# Supplementary note: redesign of a helical minibinder against a bacterial peroxidase

## The starting design and its seat on the target

The target is a peroxidase from bacteria, and the sequence modelled may be a single domain of it. The binder is an 88-residue helical minibinder. All structures and outcomes below were computed, not measured, so any effect on binding described here is a prediction.

Target sequence: MSDVQQGILTPIDTAARYLTFTISNDGNVAAALAALREIVDGRDTVVGFGHALAAHLGHPVPGLTEFPAFAVKDRTLPATPADVWVWLRGGDRGEIVLRARAIERALAPAFALQDAVDGFRYSNDRDLSGYEDGTENPEGDDAVAAAIVMGQGAGLDGASFVAVQQWLHDFDQMERIPSGDMDNIIGRRRSDNEELDDAPEFAHVKRTAQESFEPEAFMLRRSSPWSDARRAGLYFVAFGSSFRAFDVQMRRMSGAEDGIVDGLFRFTRPLTGAYFWCPPMKGGKLDLSALGL

Starting binder sequence: GREERFALLLAAVARAVRGFPAQQVEFERFKERHRDKLERLERRLRDAGGREAEAIAKKMKYIRQRGRSVVRIHAEKVEKLQREEAAQ

Backbone model:
Amino acid sequence: MSDVQQGILTPIDTAARYLTFTISNDGNVAAALAALREIVDGRDTVVGFGHALAAHLGHPVPGLTEFPAFAVKDRTLPATPADVWVWLRGGDRGEIVLRARAIERALAPAFALQDAVDGFRYSNDRDLSGYEDGTENPEGDDAVAAAIVMGQGAGLDGASFVAVQQWLHDFDQMERIPSGDMDNIIGRRRSDNEELDDAPEFAHVKRTAQESFEPEAFMLRRSSPWSDARRAGLYFVAFGSSFRAFDVQMRRMSGAEDGIVDGLFRFTRPLTGAYFWCPPMKGGKLDLSALGL
Amino acid sequence: GREERFALLLAAVARAVRGFPAQQVEFERFKERHRDKLERLERRLRDAGGREAEAIAKKMKYIRQRGRSVVRIHAEKVEKLQREEAAQ
């Protein structure tokens, strides 16, 4: 599909860098985005835009909203909006560093870098907790159906909505939790990824079982482990034809549905939360027509 | 064995969802996707050897395990609807 940022539909690479930017100079936005368009292929570099940026341009995108104020017990999960999200994919960390510099330079006239996170692949697609990640990810035509907007017209067809969260793992806490209790938190055995028959109601597999929602809530996950000098966790990335699948799954995980909080919160927590709209491609470049550009 | 029990559960849920059109659509789509995915992997397995054959077999095992879980989810959803209907 030539109208889709193909990096969305491609399994993760061995290395990644995630950049977020916010407007620093309103008068240069159109020029900076034009420069970005010339260096982004939608395959090795995937780009998304925030609600506030679309509104600033006077061209709100149907379905693009701000990240909700999800609550777990008496605390609100972080909502940390940004204007541009860039996912650099590849197998060569040095090349990613240089490409990130080029992107930052292209955006610099109008946007300031908010954050940069380095992602990677671990042990055949395991999270740093040791559990396999993405076991129930849709594939082939199902992946396209879950992730890609269709039937909305030129400038919108081929787009995707993405929910992004940087999760911080508490490794000391994971070490304190007995292996069997960790299996119950996930709902799978770490050693062979087999789903537990008698998993508790807080098990992550049960809280997020895509078929258990009405209507069903399929999304395409492209998450990677991340680390910095002292911390590590999972950089959660979920694409959808809307934000609904993420919304209802996070609501259930948070306990909003039935008071049962997802067991993941016993050893990990999100640091960020943001929604972005990933435009379609046209002529090998980002199609920014829905933004009036 | 396990495949035969799975087939019986599929048939039972298929009968139960007939009274609930939205659930019937979802369950029939699941059945089609599950069958088609396993059939494609079975075809690939016939021509595969060594490590590729082992990887395909592992993937089919995961698909079958997940399929059992999904059928139970559908059974639970329709059972709830039946209880709600009976309570009216």

In the starting model, helices 2 and 3 of the binder faced a strongly acidic part of the target. On helix 3, Lys59, Lys61, Arg66, Arg72 and Lys77 formed salt bridges with target residues Glu139, Glu194, Glu136, Glu195, Glu211, Asp197 and Glu214. Between these charges, Val70 and Ile73 packed on target Glu211, Ile73 also reached target Ser212, and Tyr62 lay against target Asn193. Gln65 packed on target Glu195, to which Ser69 made a hydrogen bond. Helix 2 contributed less. Its Gln23 made a hydrogen bond to target Glu214, whereas its Glu26 sat close to target Glu214 and Glu216, acid facing acid.

Each trial below was compared with the reference, meaning the best design up to that point. The starting design was the first reference.

## Helix 2 at Arg33 and helix 3 from Tyr62 to Lys77

Trial 1 combined R33Q on helix 2 with K77H on helix 3. The pair ranked far worse than the reference. Arg33 had made only marginal contact with target Asp142, Glu216 and Phe218, but Lys77 had formed a salt bridge with target Glu214 and hydrogen bonds to the backbone of Glu211 and Phe213. The variant could not be placed reliably on the target, so its new contacts are unknown. A likely factor is the loss of positive charge opposite an acidic surface, since glutamine is neutral and histidine mostly so. The two substitutions cannot be separated.

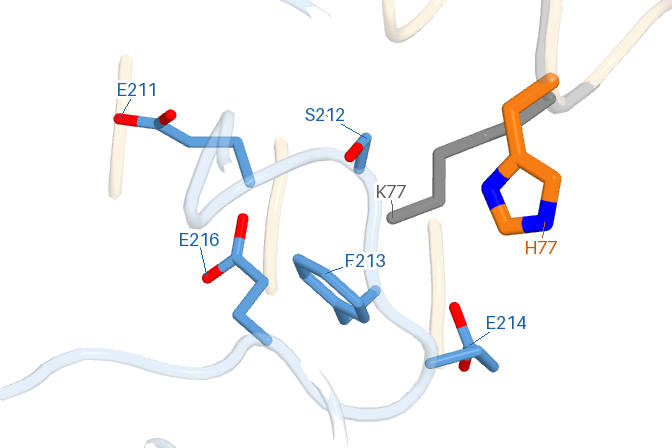
Close-up of K77H, with the variant laid onto the earlier design's pose and target residues Glu211, Ser212, Phe213, Glu214 and Glu216 drawn; the old side chain is gray, the new one orange and the target's residues blue. These views use one predicted model apiece and draw its polar contacts as dashes; the text follows the consensus of the predictions, so the two can differ.

Trial 2 joined R33D to Y62Q, again starting from the original design. Binding was predicted to be strongly impaired. R33D put a negative charge near target Asp142 and Glu216, where repulsion would be expected. Y62Q replaced the aromatic ring that had packed on target Asn193 with a smaller polar side chain. The model offered no trustworthy pose, so the share of each substitution remains open.

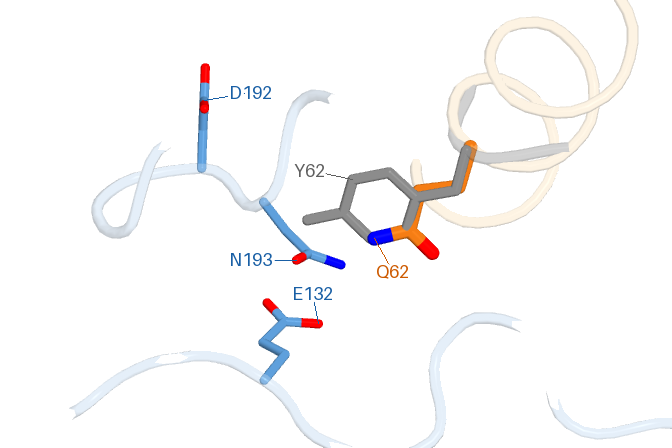
Close-up of Y62Q, with the variant laid onto the earlier design's pose and target residues Glu132, Asp192 and Asn193 drawn.

Trial 3 tested I73L alone. The predicted effect was negative and large. Ile73 had packed on target Glu211 and Ser212 from helix 3. Leucine is equally apolar and of the same size, differing only in where its side chain branches. That difference in shape may matter in a close-fitting spot, but the variant had no dependable pose and the contacts do not explain so large a drop.

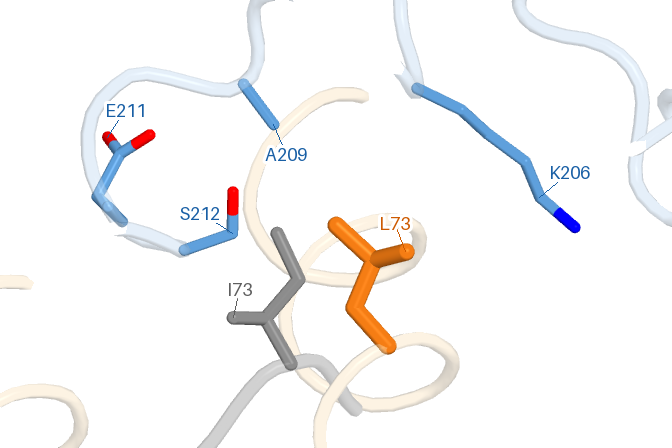
Close-up of I73L, with target residues Lys206, Ala209, Glu211 and Ser212 drawn.

Trial 4 paired Y62K with K77H, and it too ranked far worse than the reference, which was still the starting design. Y62K added a positive charge near acidic residues but gave up the aromatic ring beside target Asn193. K77H again removed the lysine that had paired with target Glu214. No pose could be relied upon. K77H was common to this trial and the first, which makes it a suspect, but it was never tested alone.

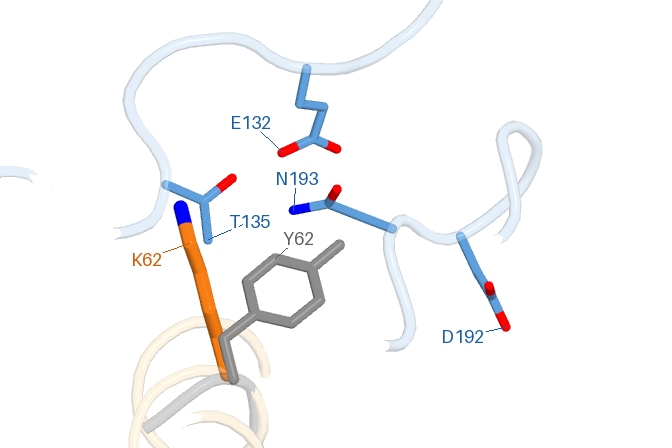
Close-up of Y62K, with the variant laid onto the earlier design's pose and target residues Glu132, Thr135, Asp192 and Asn193 drawn.

## The first turns of helix 3: residues 59 and 62

Trial 5 made K59I and Y62N together on the starting design. The pair ranked better and became the new reference. Lys59 had held a salt bridge with target Glu139, while Ile59 settled into no steady contact. Asn62 kept only a light touch on target Asp192, Asn193 and Glu194 in place of the tyrosine's packing. Elsewhere, binder Arg40 formed a salt bridge with Glu139 and Lys58 packed on Asp192. Arg40 may therefore have made up for the charge lost at position 59. Neither substitution can be credited separately.

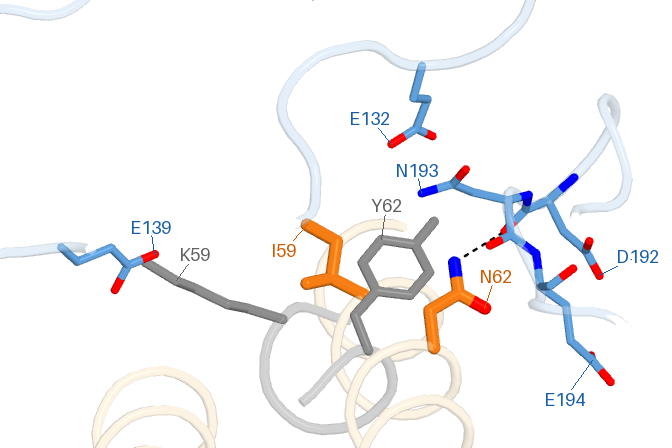
Close-up of Y62N and K59I, with target residues Glu132, Glu139, Asp192, Asn193 and Glu194 drawn.

## The acidic face opposite helix 2, and its neighbors on helix 3

Trial 6 changed Arg33 to lysine, R33K, in the new reference. It was predicted to impair binding. Lys33 kept both the salt bridge and the packing that Arg33 had made with target Asp142, so the local contact looked intact. The losses lay elsewhere: the salt bridges from Arg40 to Glu139 and from Lys61 to Glu194, and the packing of Lys58 on Asp192. Why a substitution that preserved charge should disturb these is not evident from the contacts.

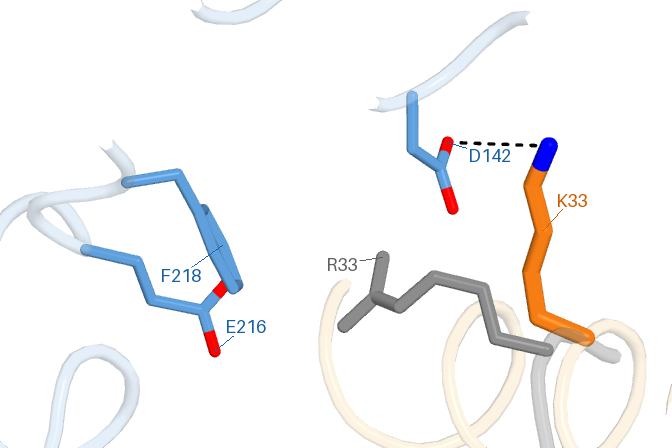
Close-up of R33K, with target residues Asp142, Glu216 and Phe218 drawn.

Trial 7 introduced two arginines, E26R on helix 2 and S69R on helix 3. The pair ranked worse than the reference. This was despite apparent local gains: Arg26 exchanged an acid-to-acid clash for a salt bridge with target Glu214, and Arg69 formed salt bridges with Glu136, Glu195 and Glu211, though it also lay near the like-charged target Arg188. The binder shifted on the target, and the contacts of Arg33 with Asp142 and of Gln23 with Glu214 disappeared. Those losses may have outweighed the new pairings.

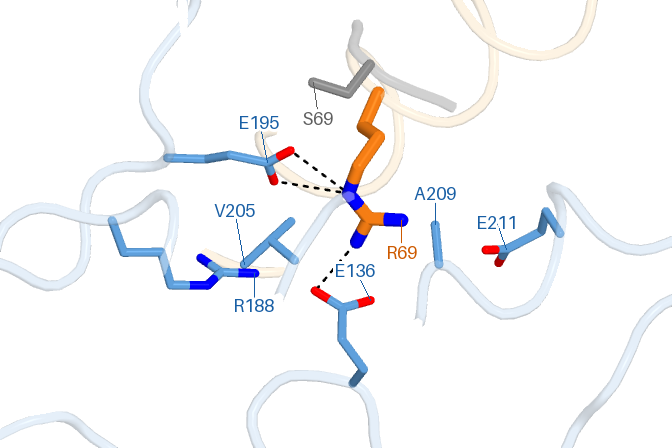
Close-up of S69R, with target residues Glu136, Arg188, Glu195, Val205, Ala209 and Glu211 drawn.

Trial 8 tested V70S alone, and the predicted effect was negative. Val70 had packed on target Glu211 from helix 3. Ser70 made a hydrogen bond to the same residue, but it is smaller and polar, so the likeliest cost is the valine's apolar packing. The salt bridge from Arg33 to Asp142 and the packing of Lys58 on Asp192 were lost as well.

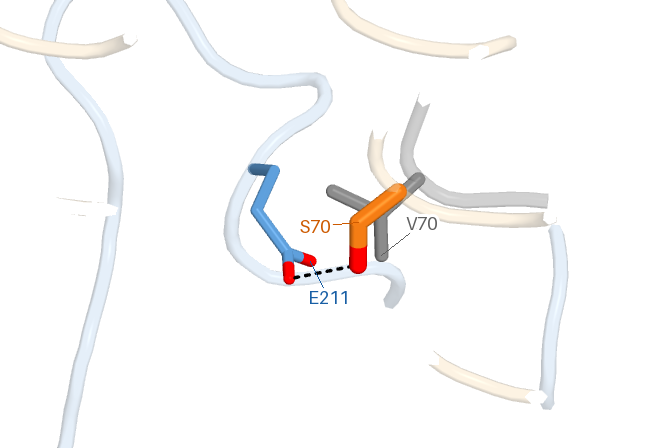
Close-up of V70S, with target residue Glu211 drawn.

Trial 9 returned to position 26 with E26L, again on the reference from trial 5. The variant ranked worse. Leucine removed the unfavorable negative charge near target Glu214 and Glu216 and packed on Glu214, but an apolar side chain cannot pair with these acids. Arg33 moved from Asp142 to Glu216, Arg2 reached Glu194, and Arg40 let go of Glu139. Relieving the repulsion was evidently not enough in this setting.

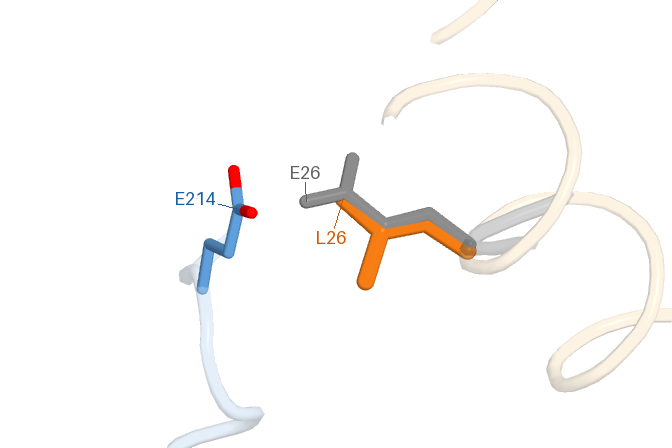
Close-up of E26L, with the old binder laid onto the new pose and target residue Glu214 drawn.

## Residues 26, 30 and 69 together

Trial 10 combined E26R, F30Q and S69R. It ranked far better than the reference and replaced it. Arg26 paired with target Glu214 and made hydrogen bonds to the backbone of Glu211 and Phe213. Phe30 had made no steady contact, whereas Gln30 formed hydrogen bonds to Glu216 and to the backbone of Glu211. Arg69 again bridged to Glu136, Glu195 and Glu211. The binder shifted, bringing Arg2 to Glu194 and Asp197 and Arg33 to Glu216. Trial 7 had carried the same two arginines without F30Q and ranked worse, so F30Q made the difference in their company. A polar side chain plausibly suits this polar, acidic spot better than phenylalanine. Its effect alone was not tested.

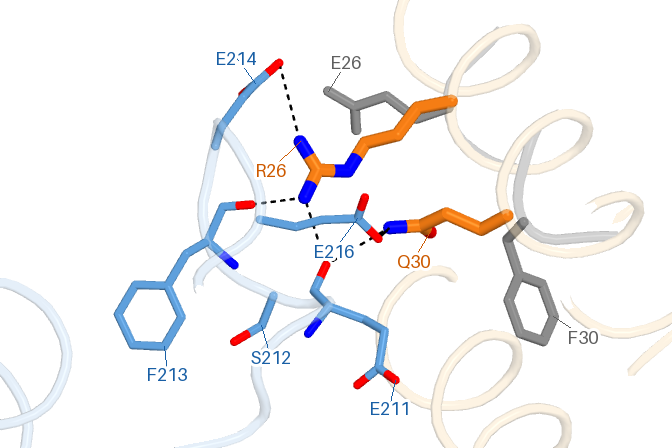
Close-up of E26R and F30Q, with the old binder laid onto the new pose and target residues Glu211, Ser212, Phe213, Glu214 and Glu216 drawn.

## The arginine network and the middle of helix 3

Trial 11 placed R2Y on helix 1 and I59R and R69L on helix 3. Predicted binding was strongly impaired. Tyr2 kept a hydrogen bond to target Asp197 but lost the arginine's salt bridges with Glu194 and Asp197. Arg59 only grazed the loop around Glu139, on which Ile59 had packed. Leu69 still packed on Glu195 but could not replace the salt bridges of Arg69. The loss of charge pairing at positions 2 and 69 is a reasonable explanation, though the three changes were not separated.

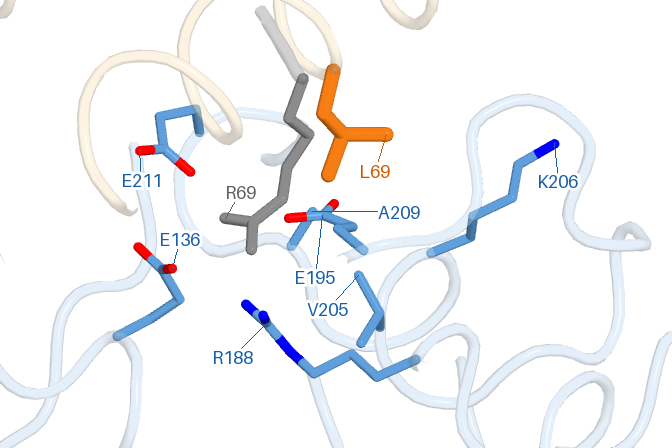
Close-up of R69L, with target residues Glu136, Arg188, Glu195, Val205, Lys206, Ala209 and Glu211 drawn.

Trial 12 was the single substitution Q65R, and it ranked far worse. In the reference, Gln65 made hydrogen bonds to target Arg188 and to the backbone of Glu195, and packed on Glu194. Arg65 gained a salt bridge with Glu194 but gave up the bond to Arg188, a residue whose like charge would be expected to disfavor it. Nearby, Lys58 lost its salt bridge with Glu132 and Lys61 its hydrogen bond to the backbone of Asp192.

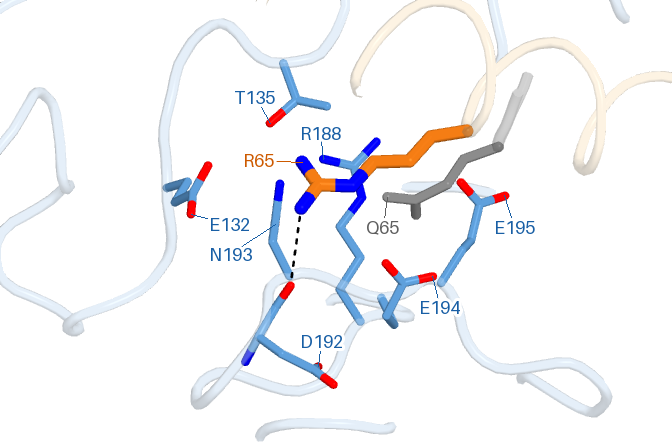
Close-up of Q65R, with target residues Glu132, Thr135, Arg188, Asp192, Asn193, Glu194 and Glu195 drawn.

Trial 13 changed three neighbors on helix 3: I59H, K61N and N62T. Together they were predicted to impair binding. His59 barely met target Glu139, where Ile59 had packed. Asn61 kept a hydrogen bond to Glu194 but, being neutral, lost the lysine's salt bridge. Thr62 packed on Thr135 much as Asn62 had. The missing charge at position 61 is a plausible contributor, but the trial does not isolate it.

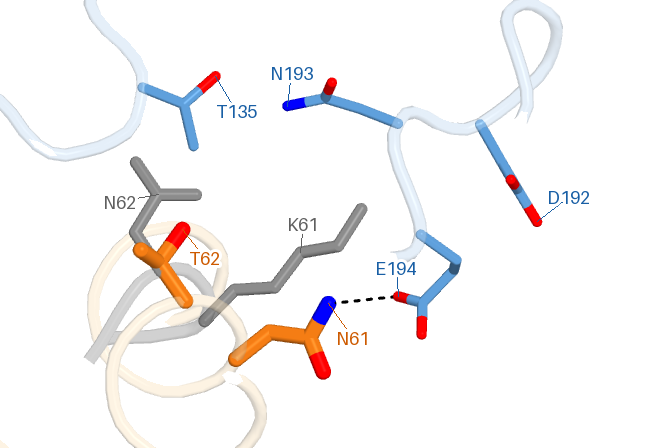
Close-up of K61N and N62T, with target residues Thr135, Asp192, Asn193 and Glu194 drawn.

Trial 14 joined R33H on helix 2 to R72I on helix 3. The result ranked far worse than the reference. His33 exchanged a salt bridge with target Glu216 for a hydrogen bond to Asp142. Ile72 only brushed Asp197, where Arg72 had formed salt bridges with both Glu195 and Asp197. Both changes removed an arginine that had been paired with acids, which probably accounts for much of the drop, in proportions that cannot be told.

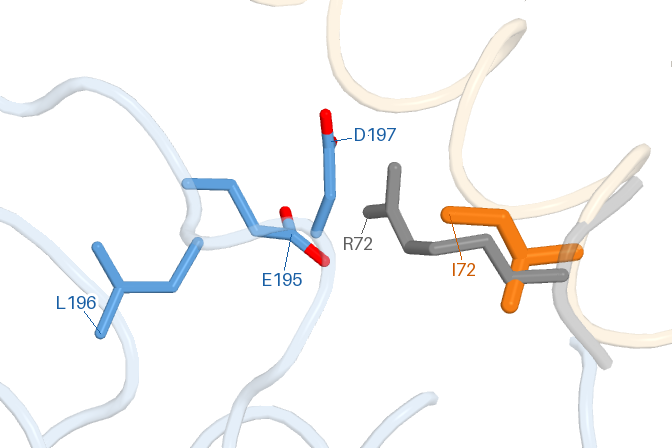
Close-up of R72I, with target residues Glu195, Leu196 and Asp197 drawn.

Trial 15 combined I59K with R69H, and the predicted effect was strongly negative. Lys59 did form a salt bridge with target Glu139. His69, however, only packed on Glu195 and lost the salt bridges of Arg69 with Glu136, Glu195 and Glu211. The gain at position 59 apparently did not compensate for that loss, although the pair was not split.

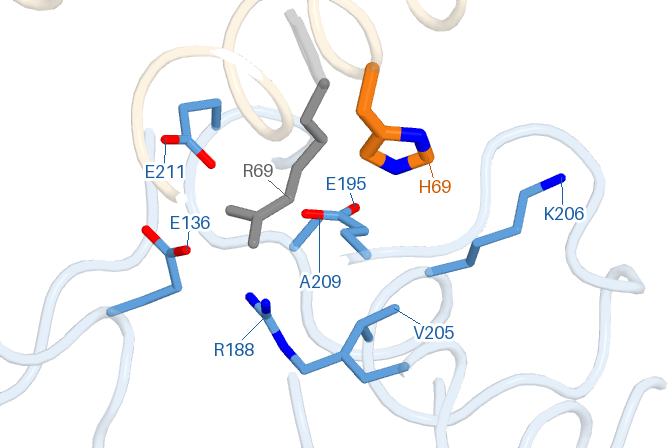
Close-up of R69H, with target residues Glu136, Arg188, Glu195, Val205, Lys206, Ala209 and Glu211 drawn.

## Helix 2 beside Glu211

Trial 16 tested H34Y alone in the reference from trial 10. It was predicted to improve binding and was carried forward. His34 had made slight contact with target Glu211. Tyr34 packed on that residue and formed a hydrogen bond to it, and its larger aromatic side chain, with a hydroxyl group, probably explains the gain.

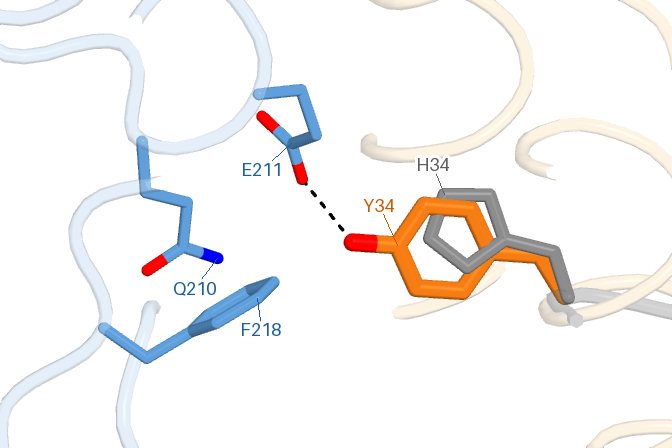
Close-up of H34Y, with target residues Gln210, Glu211 and Phe218 drawn.

## The final design and what this surface favors

The product of trial 16 was the best design overall and ranked far better than the starting one. It carries E26R, F30Q, H34Y, K59I, Y62N and S69R.

Final binder sequence: GREERFALLLAAVARAVRGFPAQQVRFERQKERYRDKLERLERRLRDAGGREAEAIAKIMKNIRQRGRRVVRIHAEKVEKLQREEAAQ

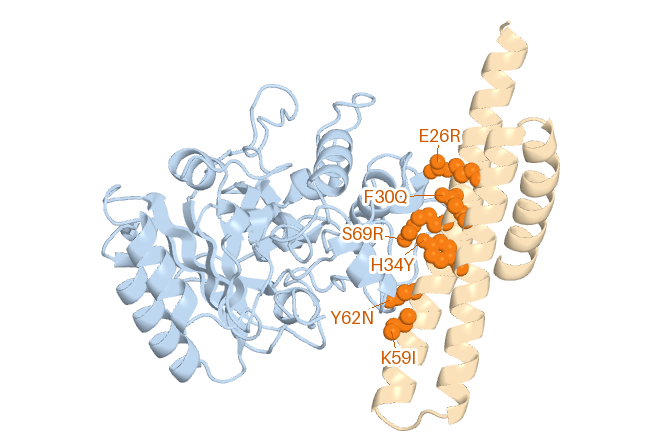
The whole final complex, with the target in pale blue, the binder in pale orange and the side chains that differ from the start shown as orange spheres.

The predictions favor a binder that meets this acidic surface with well-placed positive charge, above all arginine. In the final model, Arg2, Arg26, Arg33, Arg66, Arg69 and Arg72 pair with target acids, and Lys61 pairs with Glu194. Every replacement tried at positions 2, 33, 69 and 72 of a reference that had arginine there ranked worse, though only R33K was tested alone.

Charge is not sufficient in itself. Q65R ranked far worse, so position 65, near target Arg188, appears to want a neutral, polar glutamine. Position 30 also favors glutamine, at least alongside Arg26 and Arg69, and position 34 favors tyrosine against Glu211.

Between the charges, small apolar side chains matter. Val70 and Ile73 pack on Glu211, and both single replacements, V70S and I73L, ranked worse. Isoleucine appears to suit position 59, since histidine, lysine and arginine there all came with poorer rankings, but always beside other changes. Asparagine at position 62 has similarly indirect support.

The patterns to avoid are acidic side chains facing Glu214 and Glu216, neutral replacements for paired arginines, and polar replacements for the packed valine. Lys77 is less certain: K77H appeared only in poorly ranked pairs, and Lys77 is not among the main contacts of the final model.